# Designing a nanobody against the copper chaperone CopZ

The target is CopZ from Halogranum, a member of a family of small proteins that ferry copper.

Target sequence, possibly a single domain: MSHRERLTVTAIDCTGCKETILRALQRVDGVQRATVDHLSGTVEVLVDGDVSVGDLRATMERLGYDANP

Starting nanobody, 116 residues: QVQLQESGGGLVQAGGSLRLSCVASGRTSSDSIDVWFRQAPGKERKFVAAIDNDGTSYAESVKGRFTISRDNAKNTVHLQMNSLKPEDTAVYYCHSAEYNTPGGYWGKGTQVTVSS

Numbering runs sequentially along each chain and follows no antibody scheme. The site covers a target helix bearing T20, R23 and R27, the nearby loop holding D13 and C14, and the stretch from R62 to Y65. The nanobody meets it with its framework and its three CDR loops.

All structures here are computed, so every effect on binding is a prediction rather than a measurement. Each mutant carries one or more swaps in the nanobody and is compared with the reference, the best design so far.

## The CDR loops facing target R23 and R62

What happens with I33->L in CDR1, plus A97->L and P102->Q in CDR3? I33 rests against target L63, A97 lies against target R62, and P102 only grazes that arginine.

Prediction: The mutant ranks better and becomes the reference. L33 now meets target T20 and A24, L97 stays against R62, and the Q102 backbone hydrogen-bonds to R62. Binder S57 trades its hydrogen bond to target T20 for one to E19, while binder D54 loses its salt bridge to target R27 and binder H95 its bond to the target G64 backbone. Leucine may fit the helix better, but no swap can be credited separately.

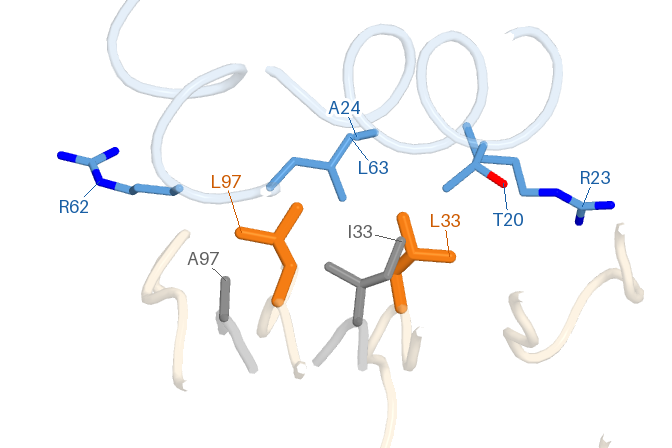
I33->L and A97->L near target T20, A24, R62 and L63, with old side chains gray, new ones orange and target residues blue. Throughout, dashed lines are the polar contacts of just the one model drawn; the text goes by what most predictions agree on, which may be fewer bonds.

How does L33->V with Q102->P fare? L33 touches target T20 and A24, and Q102 has its backbone bond to target R62.

Prediction: It ranks far worse, with no reliable binding arrangement. Valine may be too short to reach the helix, and proline restricts the backbone, although the starting design accommodated it.

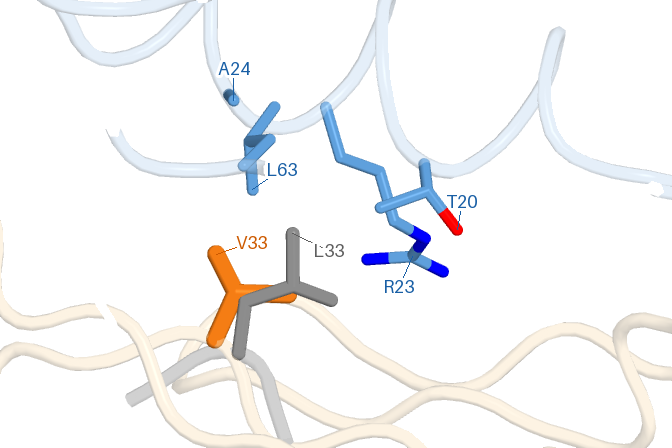
L33->V beside target T20, R23, A24 and L63.

What does G104->N do alone? This CDR3 glycine has only faint contact with target R62.

Prediction: The effect is strongly negative, and the complex cannot be modeled with confidence. Asparagine may be too large or too polar for this spot.

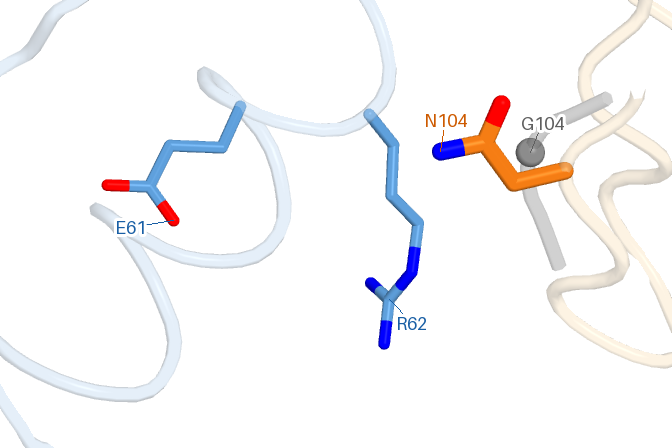
G104->N near target E61 and R62.

What about D52->Y in CDR2, where the aspartate forms a salt bridge with target R23?

Prediction: This mutant ranks far worse and has no dependable placement on the target. Tyrosine removes the negative charge and adds a bulky ring, and either could upset the pairing with R23.

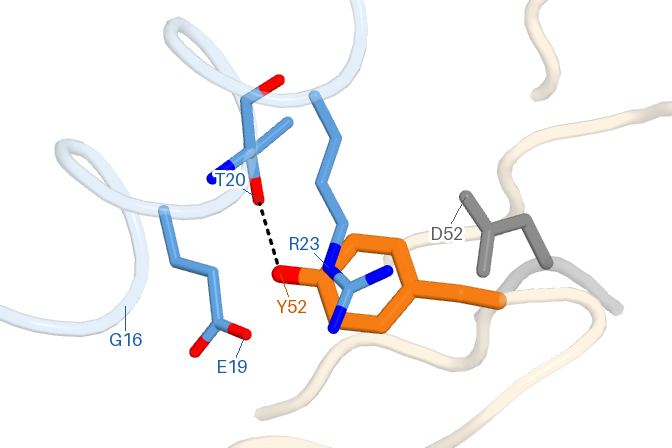
D52->Y near target G16, E19, T20 and R23.

How do D52->F, G55->W and Y99->K behave together? In CDR2, D52 pairs with target R23 and G55 brushes it, while Y99 in CDR3 leans on target R27.

Prediction: They rank far worse, leaving the binding geometry uncertain. The salt bridge is again removed, large rings enter CDR2, and a positive lysine replaces an arginine's neighbor. Any of these could be responsible.

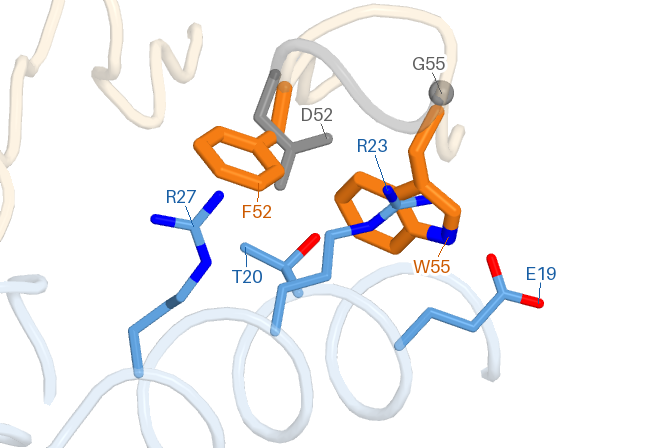
G55->W and D52->F laid onto the reference's pose, near target E19, T20, R23 and R27.

## The loops around target R62 and R27

What follows from G104->A, at the glycine that just reaches target R62?

Prediction: The mutant ranks far better and is the new reference. A104 nestles against R62, while binder L97 and Q102 loosen their contacts with it. In the framework, E44 gains a hydrogen bond to target T10, and both E44 and K46 now touch target A11. A methyl group probably fills a small space that does not suit asparagine, and may help seat the whole nanobody.

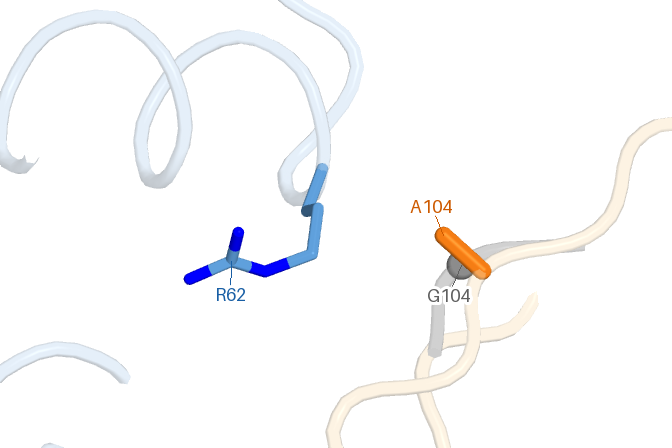
G104->A beside target R62.

Where do D31->N, D54->E and A104->G lead? D31 in CDR1 forms a salt bridge with target R27, D54 in CDR2 skims target R23, and A104 sits against target R62.

Prediction: The effect is strongly negative. N31 and E54 only graze R27, and G104 only grazes R62. Binder Q102 regains its backbone bond to R62, but binder E44 lets go of target T10 and A11, and binder F37 of target G64. Undoing the alanine probably explains much of this, and the lost salt bridge may add to it.

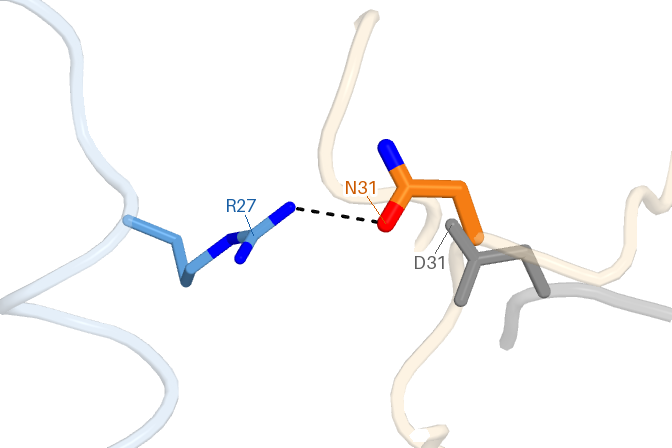
D31->N beside target R27.

What is the result of D52->P, Y58->W and Y99->K? D52 pairs with target R23, Y58 in CDR2 lightly touches target G16, and Y99 lies across target A24 and R27.

Prediction: The mutant ranks far worse, and no trustworthy complex emerges. Removing D52 is again a plausible cause, though the larger ring and the added positive charge cannot be excluded.

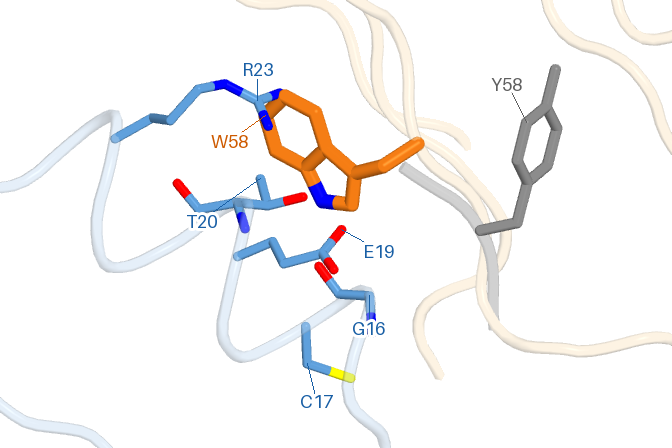
Y58->W laid onto the reference's pose, near target G16, C17, E19, T20 and R23.

How does the trio L33->T, G55->P and Y99->D compare? L33 touches target T20, G55 sits at the edge of target R23, and Y99 covers target A24 and R27.

Prediction: It ranks far worse, with the nanobody's position unresolved. Aspartate might seem a natural partner for R27, but this mutant gives up nonpolar surface at 33 and 99 and stiffens CDR2, which may outweigh any attraction.

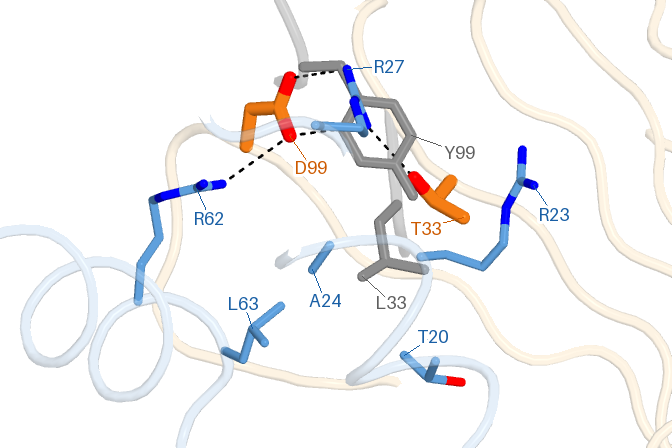
L33->T and Y99->D near target T20, A24, R27 and L63.

What happens with L33->F, A50->F and Y99->P? L33 and the CDR2 residue A50 both contact target T20, and Y99 meets target A24 and R27.

Prediction: The effect is strongly negative, with no convincing docking arrangement. The phenylalanines may crowd T20, and proline may distort CDR3.

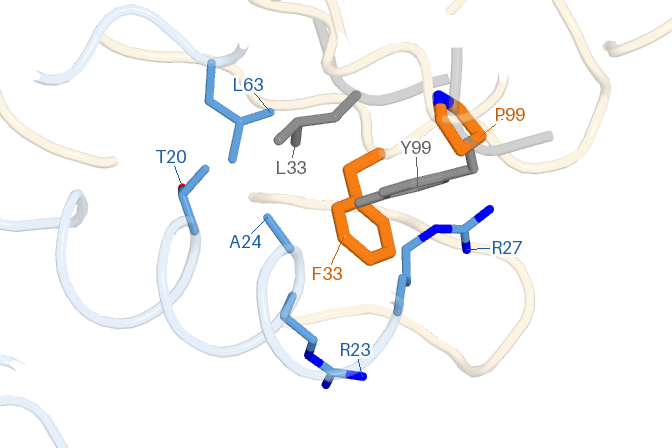
L33->F and Y99->P near target T20, R23, A24 and R27.

## CDR2 along the target helix

Does T56->I matter? This CDR2 threonine has marginal contact with target R23.

Prediction: The rank is about the same, so the reference stays. Isoleucine is equally distant from R23, which suggests that this side chain contributes little.

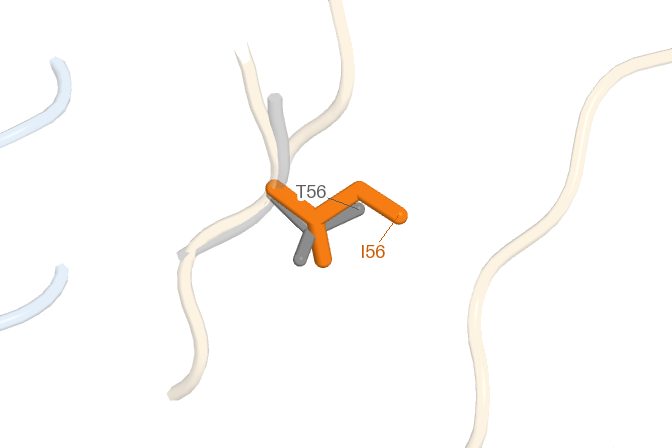
T56->I, with no target residue close enough to draw.

What if T56->I comes with S57->N? T56 is at the fringe of target R23, while S57 touches target G16 and hydrogen-bonds to target E19 and R23.

Prediction: The pair ranks better, and both swaps enter the reference. N57 keeps serine's contacts and adds a hydrogen bond to target T20. Binder D52 now also lies against R23, and the binder G55 backbone bonds to it. Since T56->I alone was neutral, asparagine is the likely cause: its amide reaches farther and can both donate and accept hydrogen bonds.

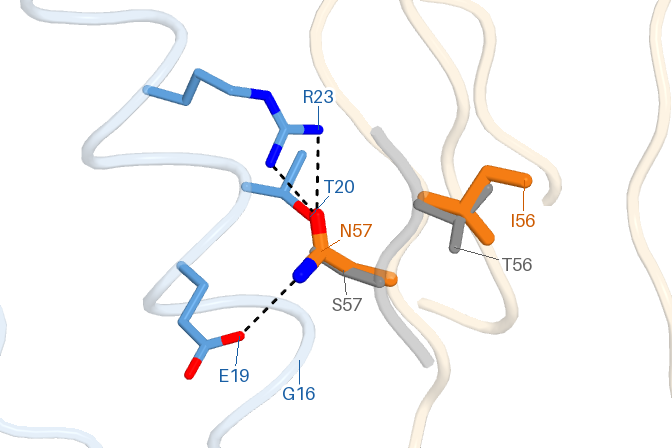
S57->N and T56->I near target G16, E19, T20 and R23.

How do N57->D, L97->V and Q102->G fare? N57 hydrogen-bonds to target E19, T20 and R23. L97 is only just in reach of target R62 and L63, and Q102 of target R27, V28 and R62.

Prediction: They rank far worse, despite several new contacts. D57 forms a salt bridge with R23, V97 meets L63, the G102 backbone bonds to R62, and binder D54 pairs with R27. However, D57 lies against the negative E19 without the hydrogen bond, and binder E44 loses target T10 and A11. Charge repulsion may contribute, though the swaps cannot be separated.

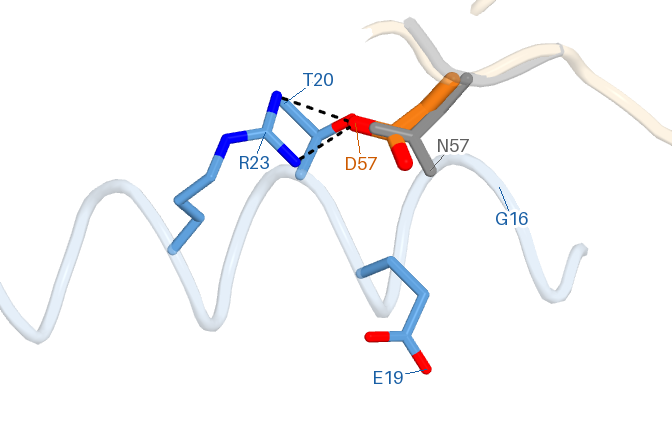
N57->D near target G16, E19, T20 and R23.

## CDR1, CDR3 and the target's arginines

What does E98->D change, at a CDR3 position with no persistent target contact?

Prediction: The effect is about neutral, and the swap is not kept. D98 retains the charge and likewise stays clear of the target.

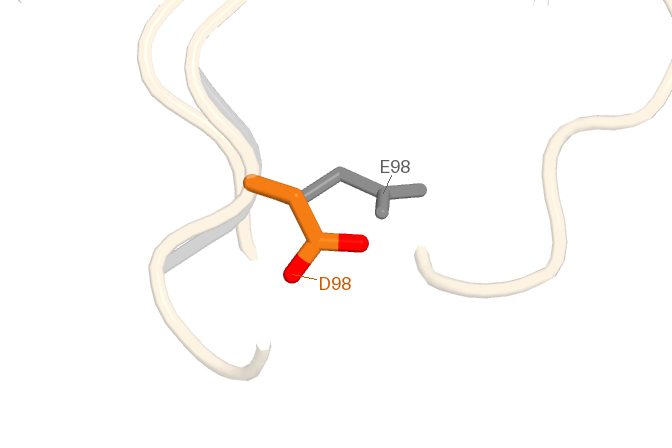
E98->D, with no target residue near enough to show.

What comes of D31->N with Q102->Y? D31 holds its salt bridge to target R27, and Q102 hovers near target R27, V28 and R62.

Prediction: The mutant ranks far worse. Y102 bonds to the R27 backbone and touches V28, binder D54 pairs with R27, and binder L97 meets R62. But N31 has almost no contact with R27, and binder G55 loses its bond to target R23. Both mutants carrying D31->N fall sharply, which suggests that the charge matters, although neither tests it alone.

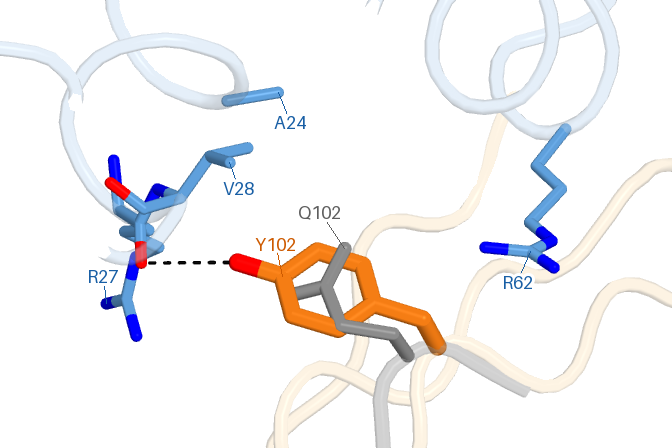
Q102->Y near target A24, R27, V28 and R62.

How does S32->V compare? This CDR1 serine makes no lasting contact with the target.

Prediction: It ranks about level, leaving the reference unchanged. V32 also stays off the target, and a new contact between binder Q102 and target R62 brings no evident benefit.

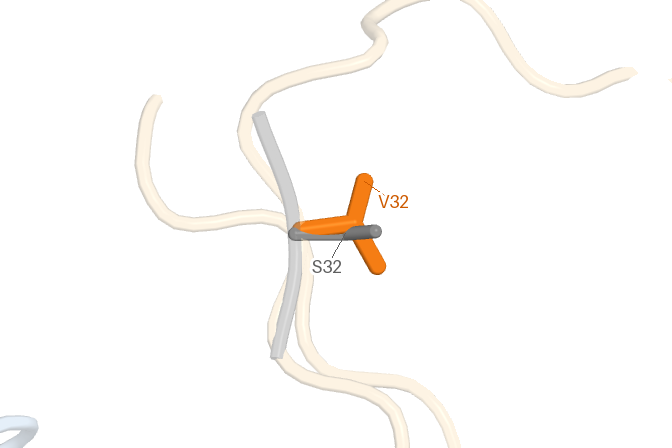
S32->V, with no target residue within drawing range.

What about Y99->M, replacing the ring that lies over target A24 and R27?

Prediction: The rank hardly moves, and tyrosine stays. M99 keeps the R27 contact but not A24, and binder G55 loses its bond to target R23. A long nonpolar side chain seems able to stand in for the ring.

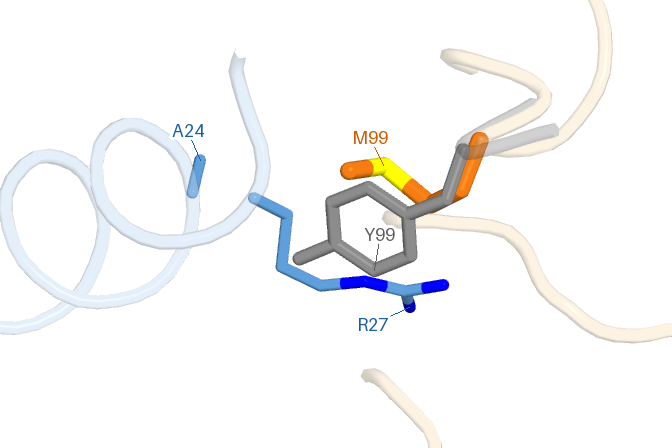
Y99->M beside target A24 and R27.

What happens with D52->V and L97->M? D52 lies against target R23 and forms a salt bridge with it, while L97 lightly brushes target R62 and L63.

Prediction: The effect is strongly negative, and no credible complex is found. Valine is compact, so lost charge explains the results at position 52 better than bulk does, although M97 may contribute here.

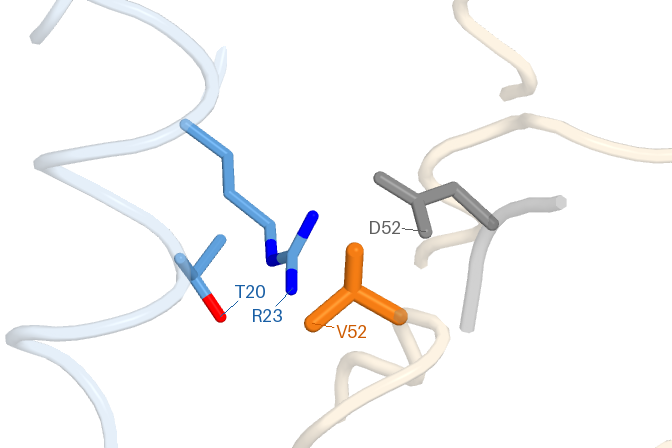
D52->V near target T20 and R23.

## What CopZ wants from a binder

The best design carries I33->L, T56->I, S57->N, A97->L, P102->Q and G104->A. It ranks far better than the start, and its interface is predicted with confidence.

Final sequence: QVQLQESGGGLVQAGGSLRLSCVASGRTSSDSLDVWFRQAPGKERKFVAAIDNDGINYAESVKGRFTISRDNAKNTVHLQMNSLKPEDTAVYYCHSLEYNTQGAYWGKGTQVTVSS

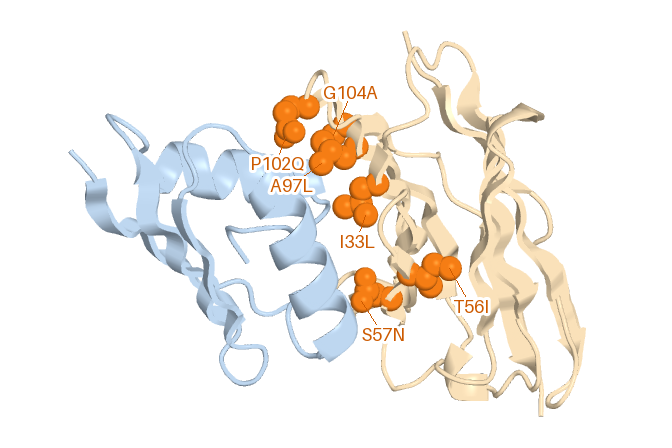
The whole final complex, with the target pale blue, the binder pale orange and side chains that differ from the start as orange spheres.

The predictions favor acidic partners for the target helix's arginines: D52 for R23 and, less certainly, D31 for R27. They favor a neutral amide at binder position 57, bridging target E19, T20 and R23, and a small alanine at 104 against target R62. Leucine at 33 suits target T20, though it was only varied alongside other swaps. Tyrosine or methionine serves at 99, against target R27, while positions 32, 56 and 98 tolerate the swaps tried.

The framework supplies much of the remaining modeled interface, though it was never varied. Aromatic F37, F47 and W106 cover the target around C14 to T20, G64 and Y65. Binder K46 pairs with target D13, and binder E44 bonds to target T10. Binder R45 and the CDR3 residue H95 bond to the target backbone at G64 and R62, respectively.

The predictions argue against removing the charge at 52 and against glycine or asparagine at 104. More tentatively, they disfavor large rings crowding target T20, an acid at 57 beside target E19, and charged residues or proline at 99.